The target, a bacterial homing endonuclease LAGLIDADG domain-containing protein: MLLGILIGEGSFGGDGRQPQITLRMHTRHQRLFERLLELVPGSKLYGPYDHGGRRYFQWMARGQVLRDTLLPMLDALPLEDTDEYVYERYQEMKLRYKL

The starting nanobody: QVQLQESGGGLVQPGGSLRLSCAASGRTDNALGMSWFRQAPGKEREFVAVALKIGGLTFYADSVQGRFTVSRDDAKNTVYLQMNSLKPEDTAVYYCAIRIRVTSYNRRRYWGQGTQVTVSS

Predicted complex (target, then binder):
Amino acid sequence: MLLGILIGEGSFGGDGRQPQITLRMHTRHQRLFERLLELVPGSKLYGPYDHGGRRYFQWMARGQVLRDTLLPMLDALPLEDTDEYVYERYQEMKLRYKL
Amino acid sequence: QVQLQESGGGLVQPGGSLRLSCAASGRTDNALGMSWFRQAPGKEREFVAVALKIGGLTFYADSVQGRFTVSRDDAKNTVYLQMNSLKPEDTAVYYCAIRIRVTSYNRRRYWGQGTQVTVSS
């Protein structure tokens, strides 16, 4: 369930100018990242990175991909009924970047 | 602006099946997805399943995963809930909901009136 993992483990944020949603997980999860790239065409995968023996990939959606593909998926989910903390973080990102 | 009509509820024995329908009418052009919730006596309303418009994606509550299937018929603006292997704890009023993007920044959720499902020996 890729969107569930993204919601639970992902980060809703941005660089101050543009919104972005990111996911960092150990490189052992490579198949999950490959599926995310298929789910969200135009999203990007970076890495592998190695920090202190921790090897990870970073997946990212930003710009038009975020606005046109990923946000409609997230807006349809009942986040306010299933995970209030995630809902608040998502709403904060949307408010900050006028989404 | 949007009206939802559920149907298909009823009384069924444990292990049985039911299929719920929910037809949407009105301004549904910008629908983002349709979902099912349920409320048992004395409990808060809880999420059951959602069918997203984009990507044809579906998601389920853990308690119904593998037993329930949500689907859509876009031509009829209708969402279905196929409920298999029903248990007494599935007894509830089942509500349909639809999420609609009404402006660039405003998303609204509309609710149906509910249909009763009773699973009892």

The site was a largely helical surface where target P72, M73, A76, L77 and P78 formed a nonpolar patch beside the acidic D75, E80 and D81. The binder covered the patch with L32 from CDR1, framework residues F37 and F47, and L52, I54, L57 and F59 from CDR2. Its CDR3 met the acids with R99, R107 and R109, and rested Y105 on target K98 and L99. Numbering is sequential along each chain, not by an antibody scheme. All structures and binding effects here were computed, not measured in a laboratory.

The first round made R99A in CDR3, and predicted affinity decreased sharply. The arginine had formed a salt bridge with target E80 and a hydrogen bond to the backbone of target D75. An alanine side chain can do neither, which probably explains why the variant could not be placed reliably on the target.

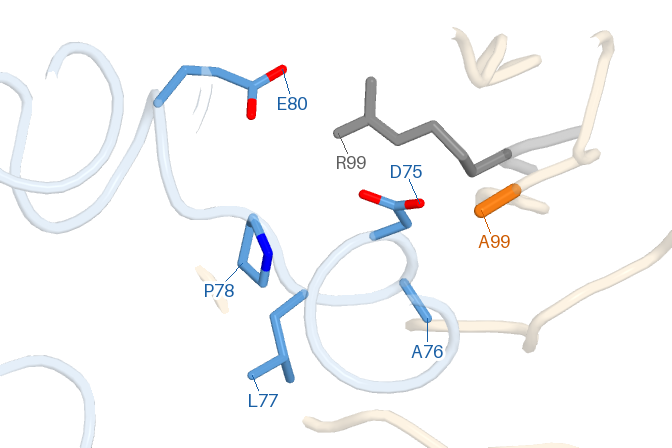
R99A beside target D75 and E80, with the old side chain gray, the new one orange and target residues blue. Here and below, any dashes link polar atoms that lie close in one sampled model; the text counts only contacts that most of the models share.

L52I, in CDR2, gave a better predicted binder. Leucine had lain against target M73 and A76, and isoleucine kept these contacts while also reaching L77. The two side chains are the same size, so branching nearer the backbone seemed to suit this nonpolar patch. This became the best design so far.

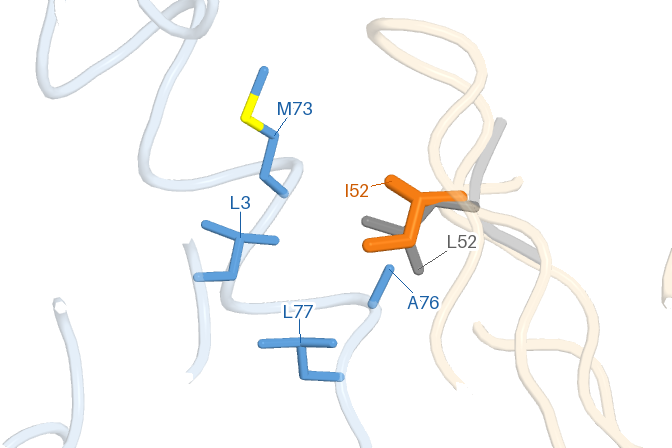
L52I among target L3, M73, A76 and L77.

Round 3 combined T58Q and F59Y in CDR2 with S104K in CDR3, and predicted affinity increased. Binder position 58 had no lasting contact before or after. F59 had touched target M1 and L77, whereas Y59 touched only L77, and K104 lost the serine's faint contact with target L99. These contacts did not explain the gain, and no single substitution could be credited. All three were carried forward.

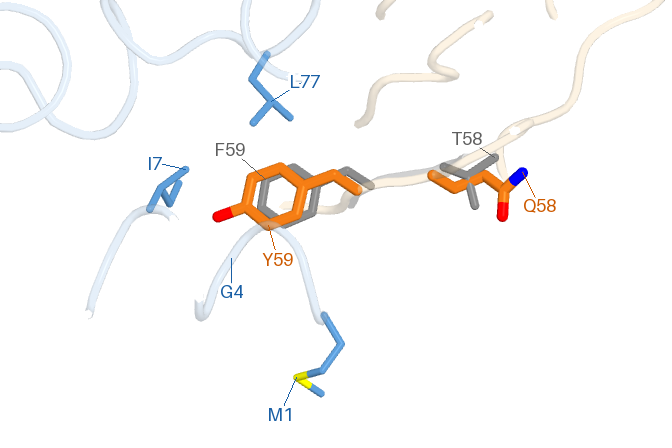
F59Y and T58Q, with target M1, G4, I7 and L77.

With G33S in CDR1, the nanobody was expected to be a much weaker binder. Glycine had only grazed target A76, and the serine variant had no dependable binding mode. There may have been no room for a side chain, or the loop may have needed a backbone shape that glycine adopts more easily.

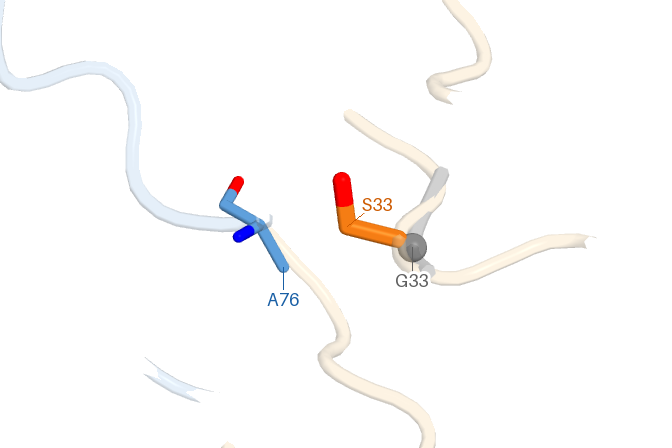
G33S near target A76, laid onto the earlier design's pose.

Round 5 paired the reversions I52L and Y59F with R109K, and predicted affinity was far lower. Binder I52 and Y59 had both leaned on target L77, while R109 had formed salt bridges with target E80 and D81. The variant's placement was uncertain, and this round alone could not apportion the loss.

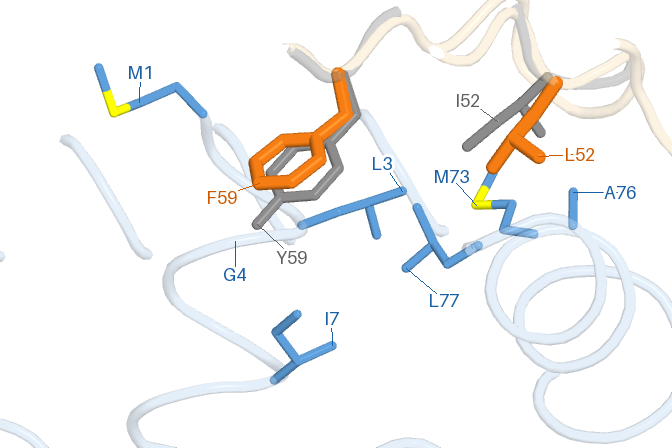
I52L and Y59F on the earlier design's pose, with target M1, M73, A76 and L77.

R99K left predicted affinity about the same. Lysine preserved the salt bridge to target E80 and the hydrogen bonds that arginine by then made to the backbone of target D75 and L77. It also touched target A76, and binder Y59 reached target P78. Either long, positive side chain apparently served here, and the best design so far kept R99.

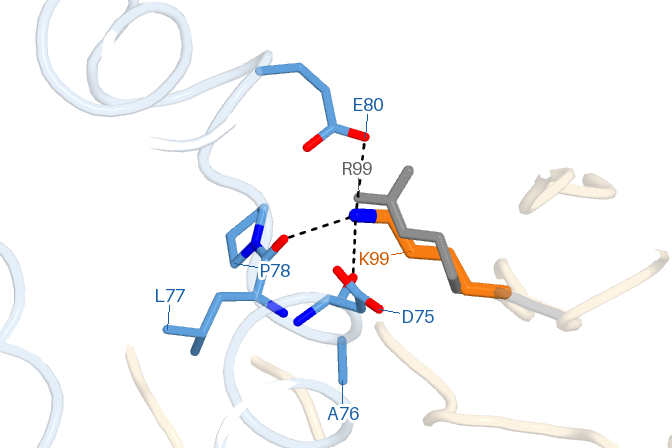
R99K with target D75, A76, L77 and E80.

Made on its own, I52L produced a poorer predicted binder. Isoleucine had been sitting against target A76 and L77, whereas leucine sat against M73 and A76. This mirrored round 2 and supported the inference that reaching target L77 from this position was useful.

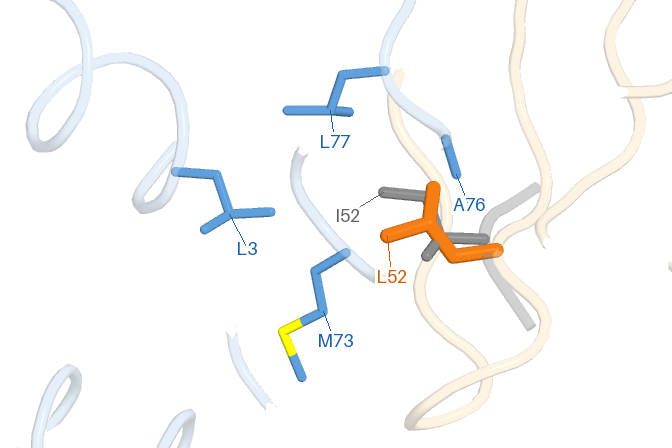
I52L next to target M73, A76 and L77.

Round 8 tried I52M, and predicted affinity decreased steeply. No trustworthy complex emerged to show what replaced the isoleucine's contacts with target A76 and L77. Methionine is also nonpolar, but longer, unbranched and more flexible, so the position seemed to need a particular shape as well as hydrophobicity.

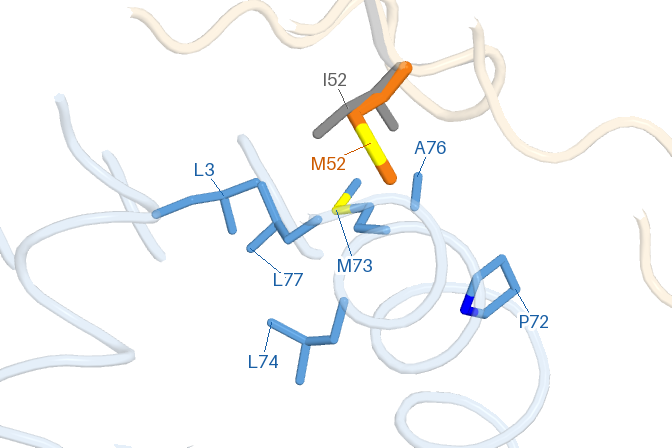
I52M overlaid on the earlier design's pose, with target M73, A76 and L77.

R109K alone made a far poorer predicted binder. Lysine still formed salt bridges with target E80 and D81, but no longer packed against E80. Elsewhere, binder R99 lost its hydrogen bond to the target L77 backbone, while binder F37 gained contact with target P78. Charge alone appeared insufficient, perhaps because arginine's flat guanidinium group also provided a close fit. This substitution could have accounted for much of the loss in round 5.

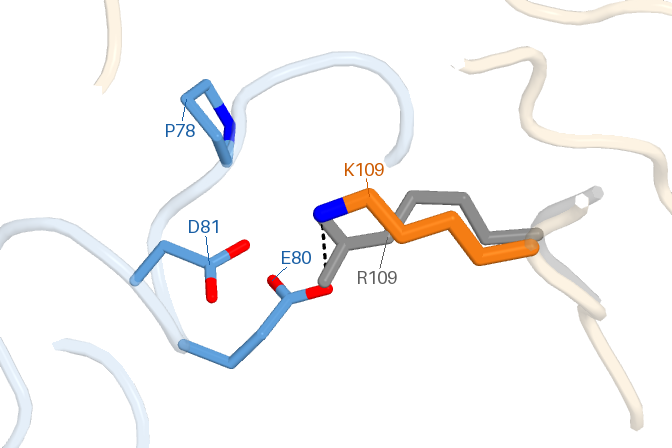
R109K facing target P78, E80 and D81.

After Y105R in CDR3, predicted affinity was higher. Arginine lay against target K98 and L99 just as tyrosine had, and binder Y59 picked up a contact with target L3. Extra positive charge may have suited a site bearing several acids, but no new salt bridge appeared, and the local contacts left the gain unexplained. R105 joined the best design so far.

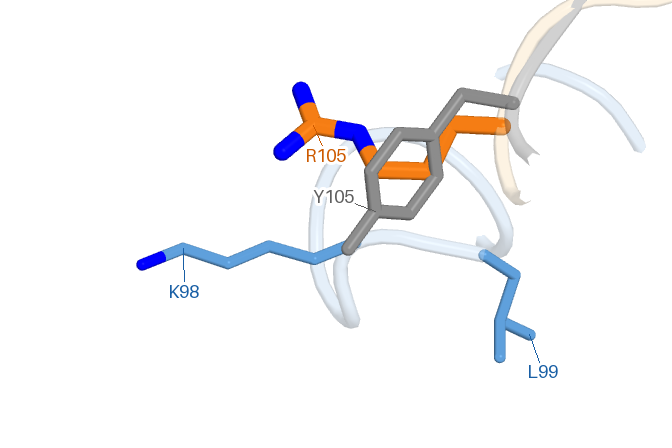
Y105R alongside target K98 and L99.

Round 11 brought together I52V, R99P and R107Q, and the result was expected to be a much weaker binder. V52 touched target P72 and M73 instead of A76 and L77. P99 and Q107 both rested on target D75, but the arginines' salt bridges to target E80 and D75 were gone, as were their hydrogen bonds to its backbone. Q107 bonded to target K94 instead. The nanobody shifted, moving its F47 from target P78 to A76 and L77. Lost charge pairing was a plausible cause, though the substitutions were not separated.

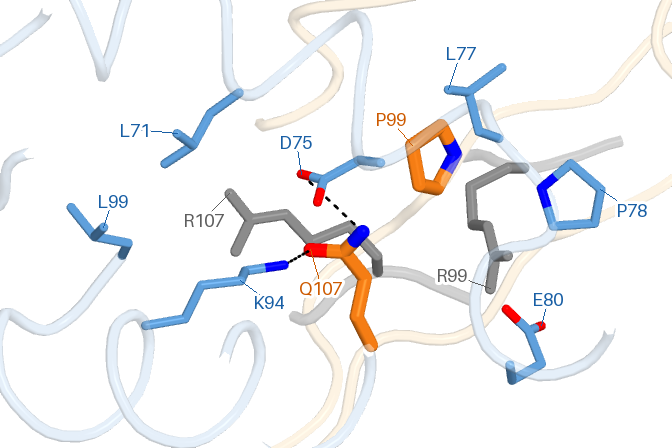
R107Q and R99P with target D75, E80, K94 and L99.

Predicted affinity under L32F, I54L and R109G together was far lower. Binder L32 had covered target P72 and A76, and binder I54 had covered target T69, P72 and M73. The variant found no convincing placement. Given round 9, removing the arginine that paired with target E80 and D81 may have been enough, so little could be concluded about the other two substitutions.

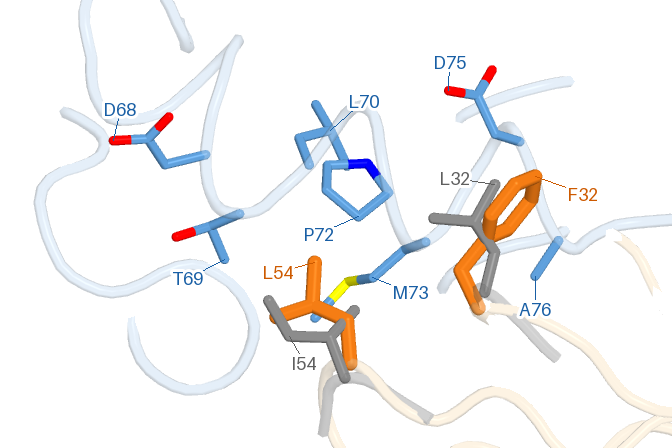
L32F and I54L laid onto the earlier design's pose, near target T69, P72, M73 and A76.

L32G decreased predicted affinity greatly. Where leucine had spanned target P72 and A76, glycine merely brushed P72. The binder settled differently, its F37 leaving target D81 and its F47 leaving target P78 and T82 for L77. This suggested that the CDR1 leucine helped hold the whole nanobody in register.

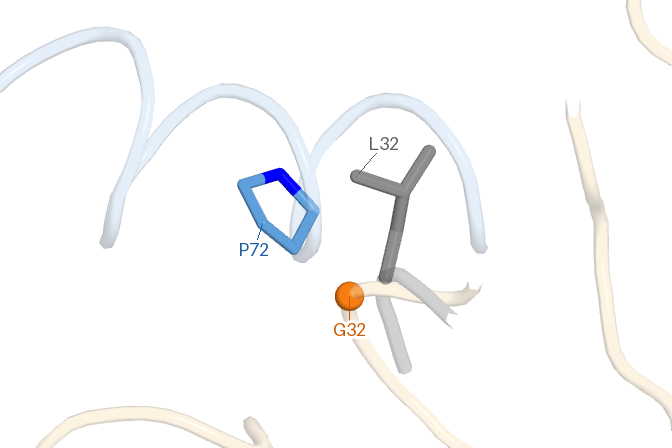
L32G near target P72, with the old binder laid onto the new pose.

L32D, at the same position, gave a much poorer predicted binder. Aspartate kept contact with target A76 but not P72, and binder R107 lost its hydrogen bond to the backbone of target L99. A carboxylate is costly to bury against a nonpolar surface, and both single substitutions here pointed to a need for hydrophobic bulk.

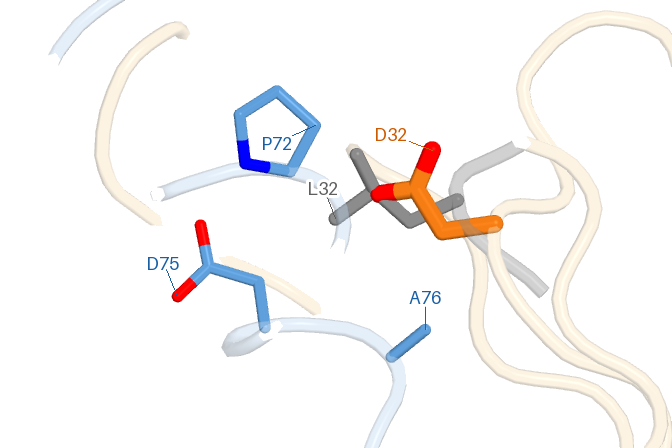
L32D beside target P72, D75 and A76.

Round 15 made L57S with the reversions Y59F and R105Y, and predicted affinity decreased by a wide margin. Binder L57 had nestled against target L39 and M73, Y59 against target M1, L3 and L77, and R105 against target K98 and L99. The new complex was too uncertain to read. Undoing Y105R probably contributed, and a small polar serine would cover less nonpolar surface than leucine, but the individual costs remained unknown.

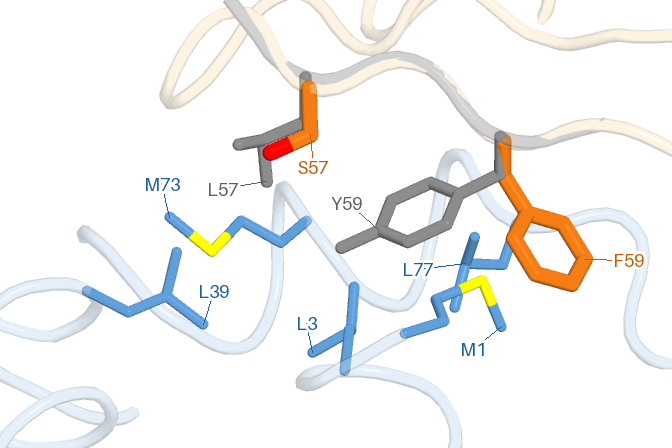
Y59F and L57S on the earlier design's pose, with target M1, L3, L39, M73 and L77.

With K104Y, predicted affinity was essentially unchanged. Tyrosine made fuller contact with target L99, which lysine had only skimmed. Added packing at this apparently peripheral spot brought no clear benefit, and the binder kept K104.

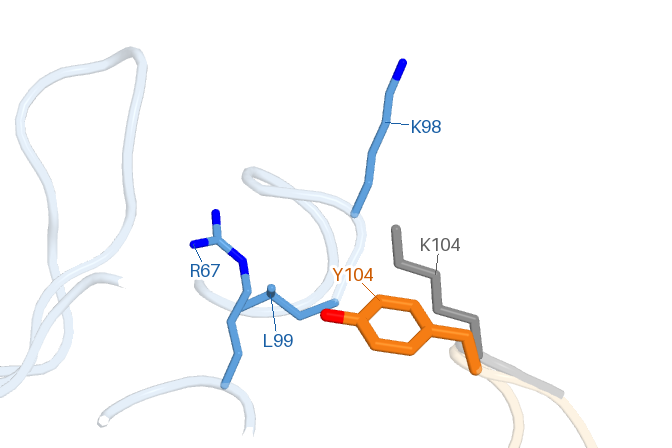
K104Y with target R67, K98 and L99.

The R99S variant was expected to be a far weaker binder. Serine made no persistent contact, giving up the salt bridge to target E80 and the hydrogen bonds to the backbone of target D75 and L77. Binder Y59, R107 and R109 also lost contacts, although binder L32 gained target D75. Alongside alanine and lysine, this implied that position 99 needed a long, positive side chain.

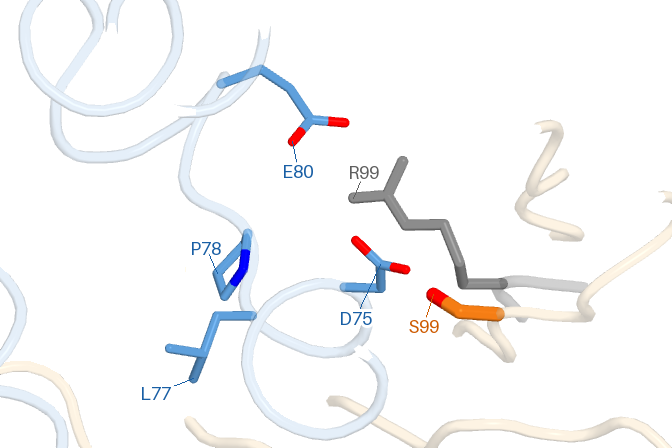
R99S near target D75, L77, P78 and E80.

Round 18 made R107S, and predicted affinity was much lower. Arginine had packed and formed a salt bridge with target D75 and bonded to the target L99 backbone, despite lying near the like charge of target K94. Serine held no stable contact. Binder R101 paired with D75 instead and binder R105 bonded to the target K98 backbone, while binder R99 lost its bond to target L77. The rearranged loop apparently could not make up for the missing arginine.

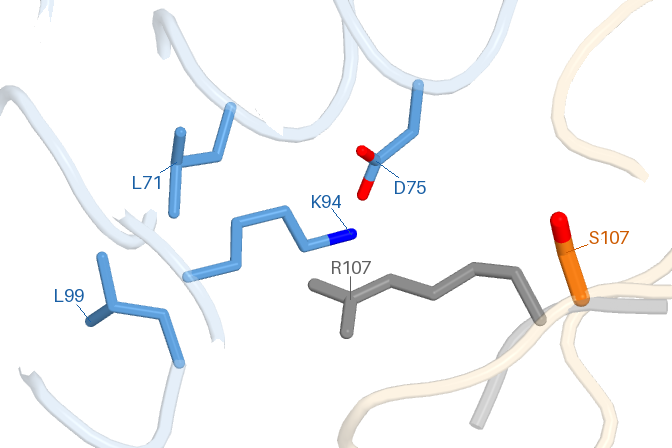
R107S with target L71, D75, K94 and L99.

The best design overall came from round 10. It carried L52I, T58Q, F59Y, S104K and Y105R, had a confidently modelled interface, and was a far better predicted binder than the start.

Its sequence: QVQLQESGGGLVQPGGSLRLSCAASGRTDNALGMSWFRQAPGKEREFVAVAIKIGGLQYYADSVQGRFTVSRDDAKNTVYLQMNSLKPEDTAVYYCAIRIRVTKRNRRRYWGQGTQVTVSS

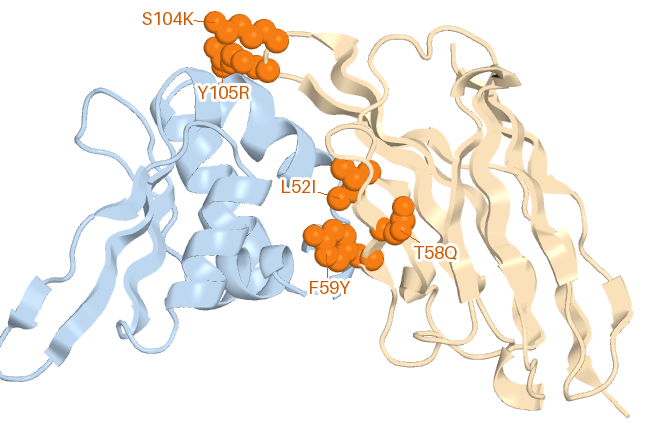
The whole final complex, with the target pale blue, the binder pale orange and side chains that differ from the start as orange spheres.

The predictions favored a binder that covered this target's nonpolar patch closely and met the neighboring acids with long, positive side chains. On the nonpolar side, that meant leucine at binder position 32 over target P72 and A76, glycine at 33, and isoleucine at 52 against target A76 and L77. Binder F37, F47, I54, L57 and Y59 completed the cover, though none was tested alone. On the charged side, binder position 99 accepted arginine or lysine opposite target E80, R107 paired with target D75, and position 109 needed arginine rather than lysine at target E80 and D81. Arginine was also preferred to tyrosine at binder position 105.

The changes to avoid in the binder, by these predictions, were shrinking L32 or making it acidic, putting serine at 33, using leucine or especially methionine at 52, and placing short, neutral residues at 99 or 107. Even a conservative swap depended on its setting, since lysine for arginine was tolerated at 99 and very costly at 109.